Q: The target is a tail assembly chaperone from unclassified Caudoviricetes, possibly one domain of it: MTMNKTTGQFETADGTVHEGIRIMLQDKLQLERTARIKKWDVQESPFTTTAFLVWHAAKREKITELSFEEFSDQIIDATMDTEGDDSDLAQS

The starting binder is an antibody Fv, numbered sequentially along each chain: VH: DVQLVESGGGLVQPGGSRKLSCSASGFTLNSFAMHWVRQAPEKGLEWVAYIGIRGNKIYYADTVKGRFTISRDDPKNTLFLQMTSLRSEDTAMYYCVRYGLLIGDPNWYFWGQGTTLTVSS VL: DIVMTQATSSVPVTPGESVSISCRSSKSLVDDDGDNYLYWFLQRPGQSPQLLIYRADDRLSGVPDRFSGSGSGTAFTLTISRLEAEDVGVYYCMQKEHYIMTFGAGTKLELK

Backbone model:
């Protein structure tokens, strides 16, 4: 049995999309620690959650060294996709 | 080729005003946050000001607050530093600095050649 | 306000030797992941500063491997092994707190 891969992407101000950023367990664990400290409601903040996971993965992969605040100020959007999710039309 | 070319320095009397320009070429300025950094003669580097991509985040060093104004004219690919109430301690080489999001960009931190301001009677 | 201290202002050097340059910060530069946001720049005579090391110990692409950074928290070191004549100049440590840069006073390497 293999786990589905989740990858993130972000768009910079010049319109370039940077994709293929693997989201790993350590990124999710850091989200939980930060959410507790910052008192974020992870379930009610899907855009903050997605942006944080993509940012932290990008930082871990040495794509960016910016802080989360700086990163969020400079990108247009961030999204994630899960590999092998063939039923996305049925999900909401 | 990425270039940053500063201009507008020279000799100014104390209490005077000067506007520095930083002309960018080889890239679109509107995609980058920008800084001014200065270096007094035979001294170290001192950060002066920051302006974000959309221009809504602006920060100054305490030594220049209220006297200096950073601005950008992205259609003209130009960064500015308006300086007023100049003092002798403002004498320095002034650099504009591009700071980028992506570590893989070979011009991630890119510094211009500088323009010299001398504040003297 | 963060103060960056380079206690040594000048070091006479000979090509081929190893030299170390120290930097201290008044506040810890480590983030929640254990990464240290400390940078090293070289300014060669008559030139603009250039970045050598980011995150305390990560060498920028194209920087020779004789340059290495180390340290954590408030104390950091740049080491140059087998120094070459073109390595002379002023070395600055820098920290960045989001949008604001703070530089040390610099350490000059000069030939004996």
């Amino acid at each position: 049995m293999t786990m589905n891969k989740t990858t993130g992407q972000f768009e910079t101000a010049d319109g370039t999309v940077h994709e293929g950023i693997r989201i790993m367990l350590q990124d999710k664990l850091q989200l939980e620690r930060t959410a507790r400290i910052k008192k974020w409601d992870v379930q009610e903040s899907p855009f903050t959650t997605t942006a944080f996971l993509v940012w932290h993965a990008a930082k871990r992969e040495k794509i960016t060294e910016l802080s989360f605040e700086e990163f969020s100020d400079q990108i247009i959007d961030a999204t994630m996709d899960t590999e092998g999710d063939d039923s996305d039309l049925a999900q909401s | 080729d990425v270039q940053l070319v500063e201009s507008g320095g020279g000799l100014v009397q104390p209490g005077g005003s000067r506007k520095l320009s930083c002309s960018a070429s080889g890239f679109t300025l509107n995609s980058f946050a920008m800084h001014w950094v200065r270096q007094a003669p035979e001294k170290g580097l001192e950060w002066v000001a920051y302006i974000g991509i959309r221009g809504n985040k602006i920060y100054y060093a305490d030594t220049v607050k209220g006297r200096f104004t950073i601005s950008r004219d992205d259609p003209k690919n130009t960064l500015f530093l308006q300086m007023t109430s100049l003092r002798s301690e403002d004498t320095a080489m002034y650099y504009c600095v591009r700071y980028g999001l992506l570590i893989g960009d070979p011009n991630w931190y890119f510094w211009g050649q500088g323009t010299t301001l001398t504040v003297s009677s | 306000d963060i103060v960056m201290t380079q206690a040594t202002s000048s070091v006479p050097v000979t090509p081929g030797e190893s030299v170390s340059i120290s930097c201290r910060s008044s506040k810890s530069l480590v983030d929640d992941d254990g990464d240290n946001y400390l940078y090293w720049f070289l300014q060669r005579p008559g030139q603009s500063p250039q970045l050598l090391i980011y995150r305390a110990d990560d060498r920028l692409s194209g920087v020779p491997d004789r340059f290495s950074g180390s340290g954590s928290g408030t104390a950091f070191t740049l080491t140059i092994s087998r120094l070459e004549a073109e390595d002379v100049g002023v070395y600055y440590c820098m920290q960045k707190e989001h949008y604001i840069m703070t530089f040390g006073a610099g350490t000059k390497l000069e030939l004996k």

A: Every structure and outcome here comes from comparing computed predictions, and none is measured.

Q: In the first trial, is heavy-chain isoleucine 103 to phenylalanine predicted to weaken or strengthen the grip on the target?

A: It weakens the predicted grip greatly. Ile103, in CDR-H3, lies along target Lys62, Ile63, Thr64 and Glu65, and its backbone hydrogen-bonds to that of Ile63. With phenylalanine, the binder cannot be placed reliably. A rigid ring may be too bulky where the backbones come so close.

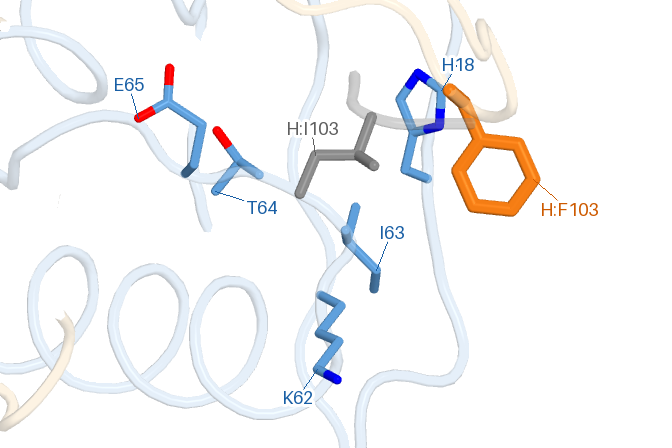
Heavy-chain isoleucine 103 to phenylalanine, laid onto the earlier pose, with the old side chain gray, the new one orange, and target His18 and Lys62 through Glu65 blue. Only one of the repeated predictions is pictured each time, with dashes for its possible hydrogen bonds; the text goes by what most predictions agree on, which may be fewer bonds.

Q: After heavy-chain isoleucine 103 to tyrosine, does predicted binding go down?

A: Yes, it falls sharply in the prediction. Tyrosine keeps no lasting hold on the target, and the binder shifts. Heavy-chain Leu101 loses its backbone hydrogen bond to target Thr64, and heavy-chain Lys57 its salt bridge to target Glu69. New contacts, such as light-chain Asp33 against target Trp55, do not compensate. Aromatic rings seem to fit this spot poorly.

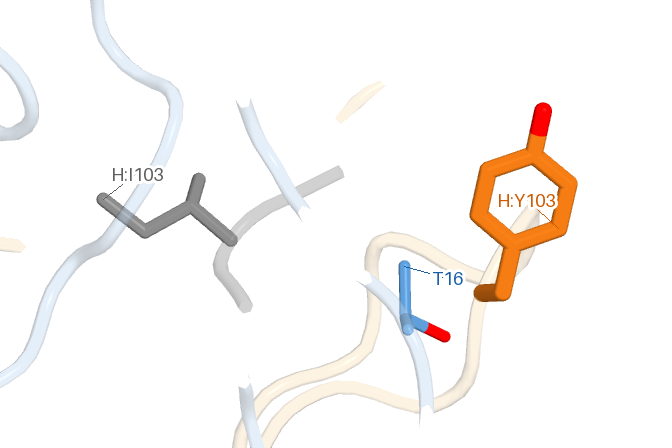
Heavy-chain isoleucine 103 to tyrosine, with the old binder laid onto the new pose and target Thr16 drawn.

Q: If a variant combined heavy-chain isoleucine 53 to methionine with light-chain tyrosine 99 to lysine, would it be expected to lose grip?

A: Yes, its modelled grip would loosen greatly. Ile53, in CDR-H2, touches target Ala13 and Gln74. Tyr99, in CDR-L3, rests against target Glu69 and Glu70 and hydrogen-bonds to Asp73. Lysine might seem suited to that acidic patch, but the variant has no dependable pose to explain the loss, and neither mutation can be blamed alone.

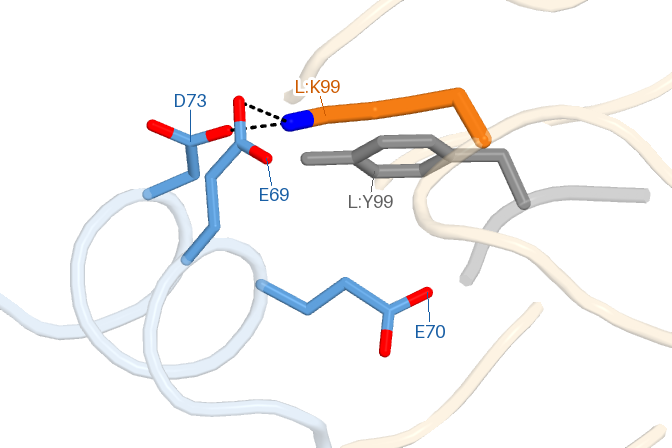
Light-chain tyrosine 99 to lysine, with target Glu69, Glu70 and Asp73.

Q: Give me a call on heavy-chain leucine 102 to methionine: keep, cut or indifferent?

A: Cut; predicted binding worsens. Leu102, in CDR-H3, sits against target Phe10 and His18. Methionine keeps His18 but trades Phe10 for Ile63, and its neighbours Leu101 and Ile103 lose their backbone hydrogen bonds to the target. Leucine's branched end may seat the loop better than a flexible, unbranched chain.

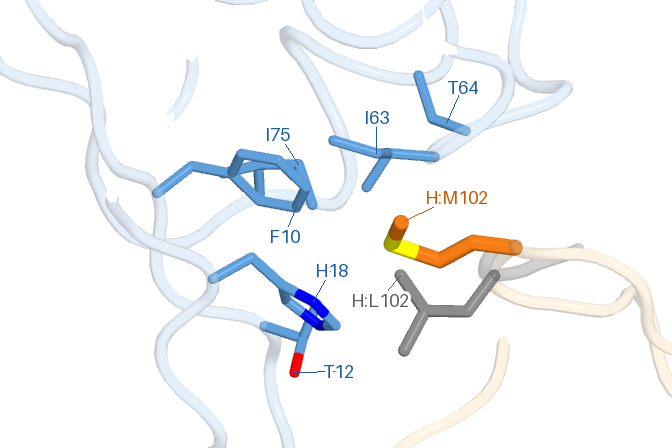
Heavy-chain leucine 102 to methionine, with target residues including Phe10, His18 and Ile63.

Q: Comment on whether light-chain aspartate 33 to serine favors or disfavors predicted binding.

A: It does neither in the prediction, so the starting sequence remains the working design. Asp33, in CDR-L1, hydrogen-bonds to target His56 and forms a salt bridge with Lys59. Serine touches target Gln30 and His56 and hydrogen-bonds to Lys59. The charge may be dispensable because light-chain Asp31 and Asp35 also pair with that lysine.

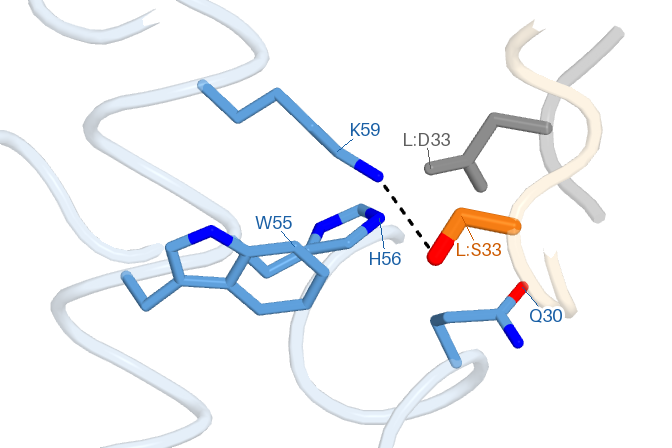
Light-chain aspartate 33 to serine, with target Gln30, Trp55, His56 and Lys59.

Q: Does heavy-chain leucine 101 to valine weaken or strengthen the modelled grip?

A: It strengthens the modelled grip and joins the working design. Valine keeps this CDR-H3 position's contacts with target Phe10, Thr12 and Leu66 and its backbone hydrogen bond to Thr64, while adding Phe71. Heavy-chain Ser31 also comes against target Ala13 and Asp14. The shorter side chain may let the loop settle more snugly into this largely hydrophobic patch.

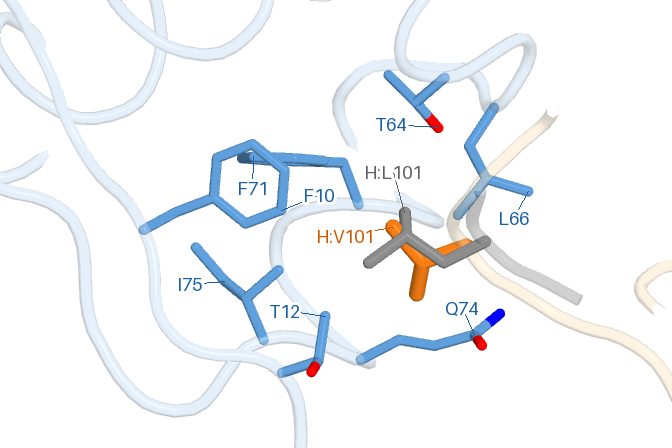
Heavy-chain leucine 101 to valine, with target residues including Phe10, Thr12, Leu66 and Phe71.

Q: After light-chain tyrosine 54 to proline together with light-chain tyrosine 99 to histidine, does computed binding go down?

A: Yes, computed binding drops steeply. Framework Tyr54 only grazes target Lys62 and Glu65, while Tyr99 meets target Glu70 and hydrogen-bonds to Asp73. No trustworthy arrangement emerges for the variant. Proline could distort the backbone beside CDR-L2, or histidine could be a poor substitute for the longer tyrosine, but the trial cannot separate them.

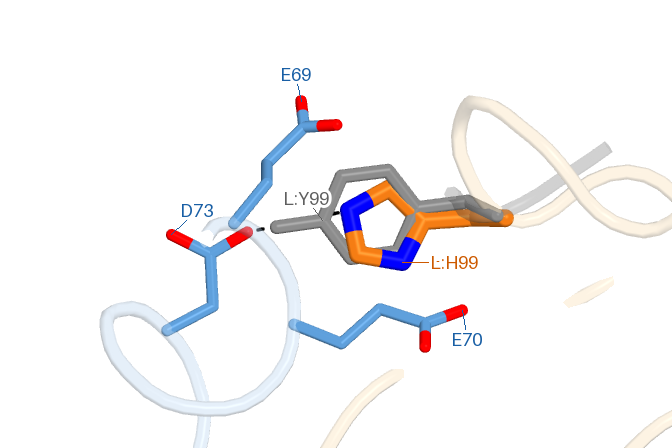
Light-chain tyrosine 99 to histidine, with target Glu69, Glu70 and Asp73.

Q: If the heavy-chain leucine 102 to threonine variant were made, would it be predicted to lose grip?

A: Yes, its predicted grip would be far looser. Leu102 now covers target Phe10, Thr12 and His18, whereas threonine finds no consistent contact. Heavy-chain Val101 also loses target Thr12 and its hydrogen bond to Thr64. Threonine is probably too short and polar, and as with methionine, leaving Phe10 goes with a less well anchored loop.

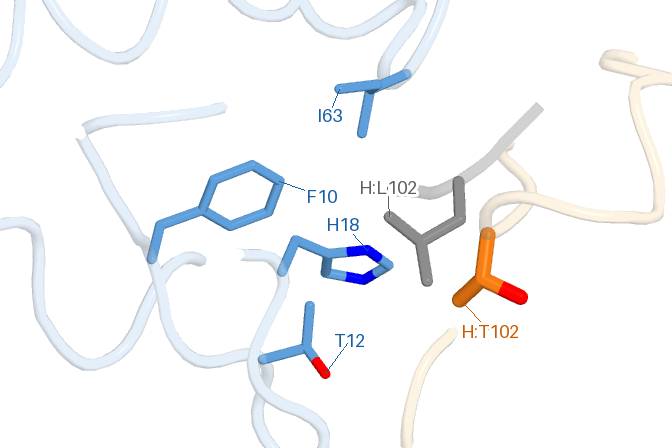
Heavy-chain leucine 102 to threonine, with target Phe10, Thr12, His18 and Ile63.

Q: What is the call on heavy-chain isoleucine 53 to leucine with light-chain aspartate 58 to glutamine: keep, cut or indifferent?

A: Indifferent; predicted binding is flat, and neither is carried forward. Leu53 keeps target Gln74 but lets go of Ala13. In CDR-L2, Gln58 replaces the salt bridge to target Lys62 with a hydrogen bond. Heavy-chain Val101 also reaches target Ile75. These changes may each be minor, or they may cancel.

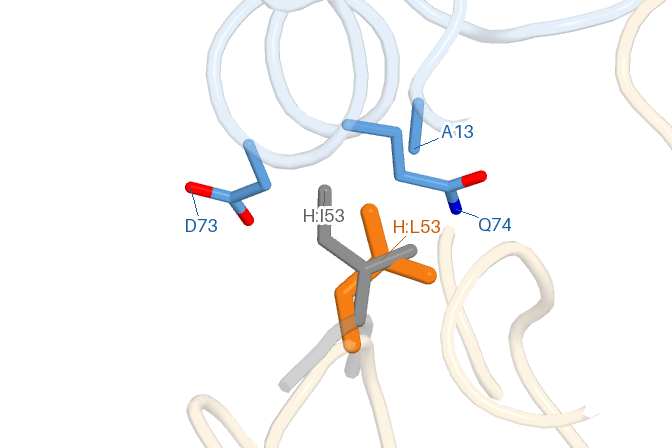
Heavy-chain isoleucine 53 to leucine, with target Ala13, Asp73 and Gln74.

Q: Does heavy-chain asparagine 56 to lysine favor or disfavor modelled binding?

A: Neither; modelled binding is about level, so the working design stands. Asn56, in CDR-H2, hydrogen-bonds to the backbone of target Asp73. Lysine finds no regular partner, despite that residue's negative charge, which suggests the original bond contributes little.

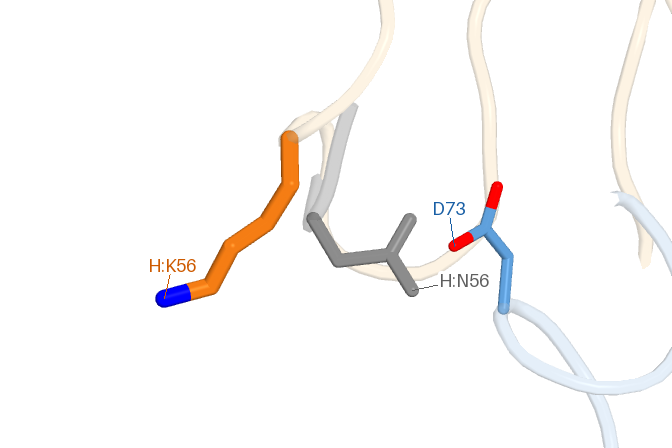
Heavy-chain asparagine 56 to lysine, with target Asp73.

Q: Does heavy-chain tyrosine 50 to phenylalanine, paired with heavy-chain valine 101 to arginine, weaken or strengthen the predicted grip?

A: The pair weakens the predicted grip severely. Tyr50, in CDR-H2, only brushes target Gln74, and phenylalanine makes no persistent contact. Arg101 leaves valine's patch of target Phe10, Thr12, Leu66 and Phe71 and hydrogen-bonds to the backbone of Lys62 and Ile63. Heavy-chain Leu102 loses target Phe10 too. A long, charged side chain plausibly cannot settle in that patch, though its effect is not isolated.

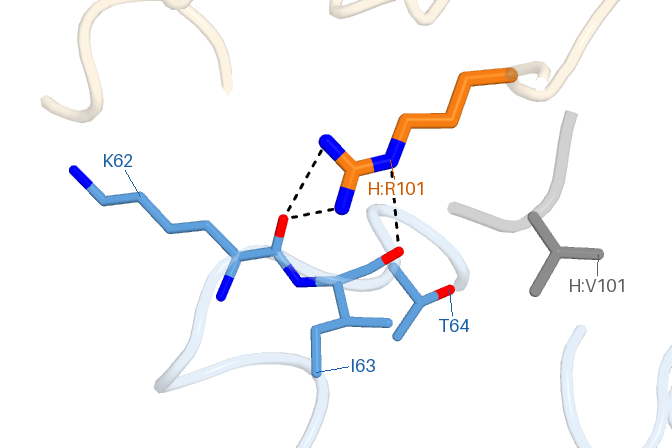
Heavy-chain valine 101 to arginine, with the old binder laid onto the new pose and target Lys62, Ile63 and Thr64 drawn.

Q: After light-chain arginine 55 to tyrosine, is binding expected to go down?

A: Yes, it is expected to decline. Arg55, in CDR-L2, lies against target Lys59 and Glu65. Tyrosine keeps Glu65 but exchanges Lys59 for Lys62, against which light-chain Asp58 no longer packs. A positive, flexible side chain probably suits the space beside the acidic Glu65 better than a neutral ring.

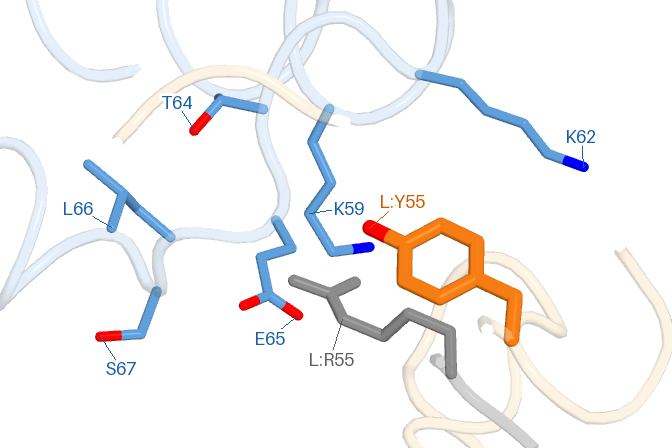
Light-chain arginine 55 to tyrosine, with target residues including Lys59, Lys62 and Glu65.

Q: If a variant carried light-chain aspartate 58 to glutamate and light-chain histidine 98 to asparagine, would its computed grip loosen?

A: No, its computed grip would tighten, and both mutations enter the working design. Glu58 preserves the salt bridge to target Lys62. Asn98, in CDR-L3, preserves the hydrogen bond to target Ser67 but drops histidine's packing against Glu69. Light-chain Asp32 gains a hydrogen bond to target Gln30. A longer acid and a smaller polar group may fit the same partners more comfortably, but neither earns the credit alone.

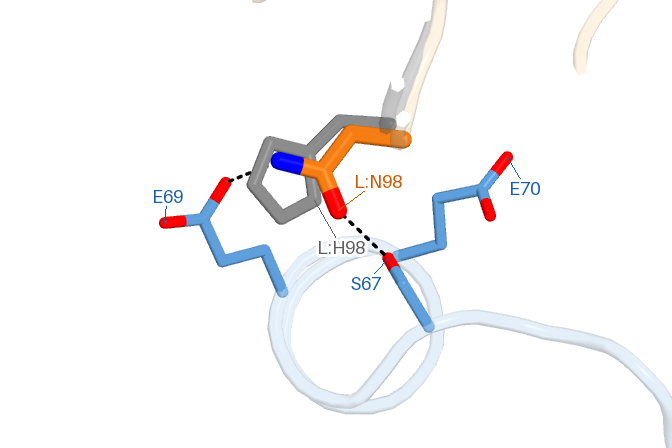
Light-chain histidine 98 to asparagine, with target Ser67, Glu69 and Glu70.

Q: Give me a call on heavy-chain tyrosine 99 to isoleucine: keep, cut or indifferent?

A: Keep; predicted binding improves, and this becomes the working design. The CDR-H3 tyrosine leans on target Leu66, while isoleucine merely skims target Gln74, so its own contacts do not explain the gain. Heavy-chain Val101 does recover a contact with target Phe71 that had lapsed, so removing the ring may help the loop seat itself.

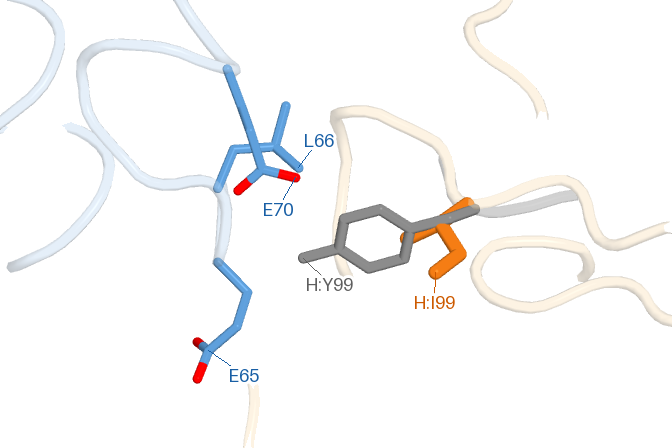
Heavy-chain tyrosine 99 to isoleucine, with target Glu65, Leu66 and Glu70.

Q: Comment on whether heavy-chain isoleucine 103 to valine favors or disfavors predicted binding.

A: Neither; predicted binding is essentially unchanged, and isoleucine stays. Valine loses target Lys62 but holds Ile63, Thr64 and Glu65, along with the backbone hydrogen bond. Light-chain Tyr39 releases target Glu65 as light-chain Tyr54 moves against it. Unlike the rings, a compact branched side chain apparently lets the backbones stay paired.

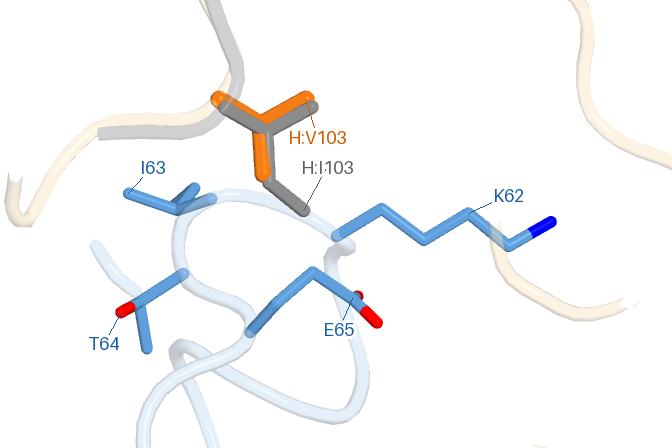
Heavy-chain isoleucine 103 to valine, with target Lys62, Ile63, Thr64 and Glu65.

Q: Which design comes out best overall?

A: The one combining heavy-chain tyrosine 99 to isoleucine and leucine 101 to valine with light-chain aspartate 58 to glutamate and histidine 98 to asparagine. Its interface is modelled with confidence, and it is predicted to bind far better than the start: VH: DVQLVESGGGLVQPGGSRKLSCSASGFTLNSFAMHWVRQAPEKGLEWVAYIGIRGNKIYYADTVKGRFTISRDDPKNTLFLQMTSLRSEDTAMYYCVRIGVLIGDPNWYFWGQGTTLTVSS VL: DIVMTQATSSVPVTPGESVSISCRSSKSLVDDDGDNYLYWFLQRPGQSPQLLIYRADERLSGVPDRFSGSGSGTAFTLTISRLEAEDVGVYYCMQKENYIMTFGAGTKLELK

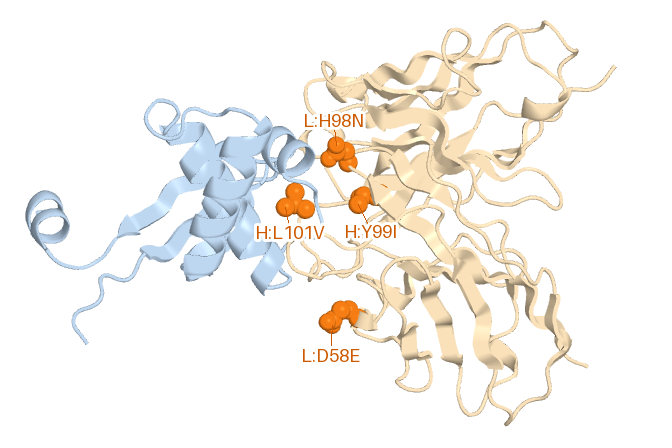
The whole final complex, with the target pale blue, the binder pale orange and the side chains that differ from the start as orange spheres.

Q: What does this target want from a binder?

A: The predictions favor branched, nonpolar side chains in heavy-chain CDR-H3. Valine suits position 101, against target Phe10, Thr12, Leu66 and Phe71. Leucine suits 102, against target Phe10. Isoleucine or valine suits 103, where the backbone pairs with target Ile63. At heavy-chain 99, isoleucine is preferred to tyrosine despite little direct contact.

From the light chain, they favor matching charges and hydrogen bonds: acids near target Lys59 and Lys62, Arg55 beside target Glu65, and Lys96 beside target Glu70. Light-chain Glu58 and Asn98 are favored as a pair. There is some latitude at light-chain 33, which accepts serine, and heavy-chain 56, which accepts lysine.

The predictions disfavor aromatic rings at heavy-chain 103, methionine or threonine at heavy-chain 102, and tyrosine at light-chain 55. They also suggest caution with arginine at heavy-chain 101, proline at light-chain 54 and replacing light-chain Tyr99, though that evidence comes only from paired mutations.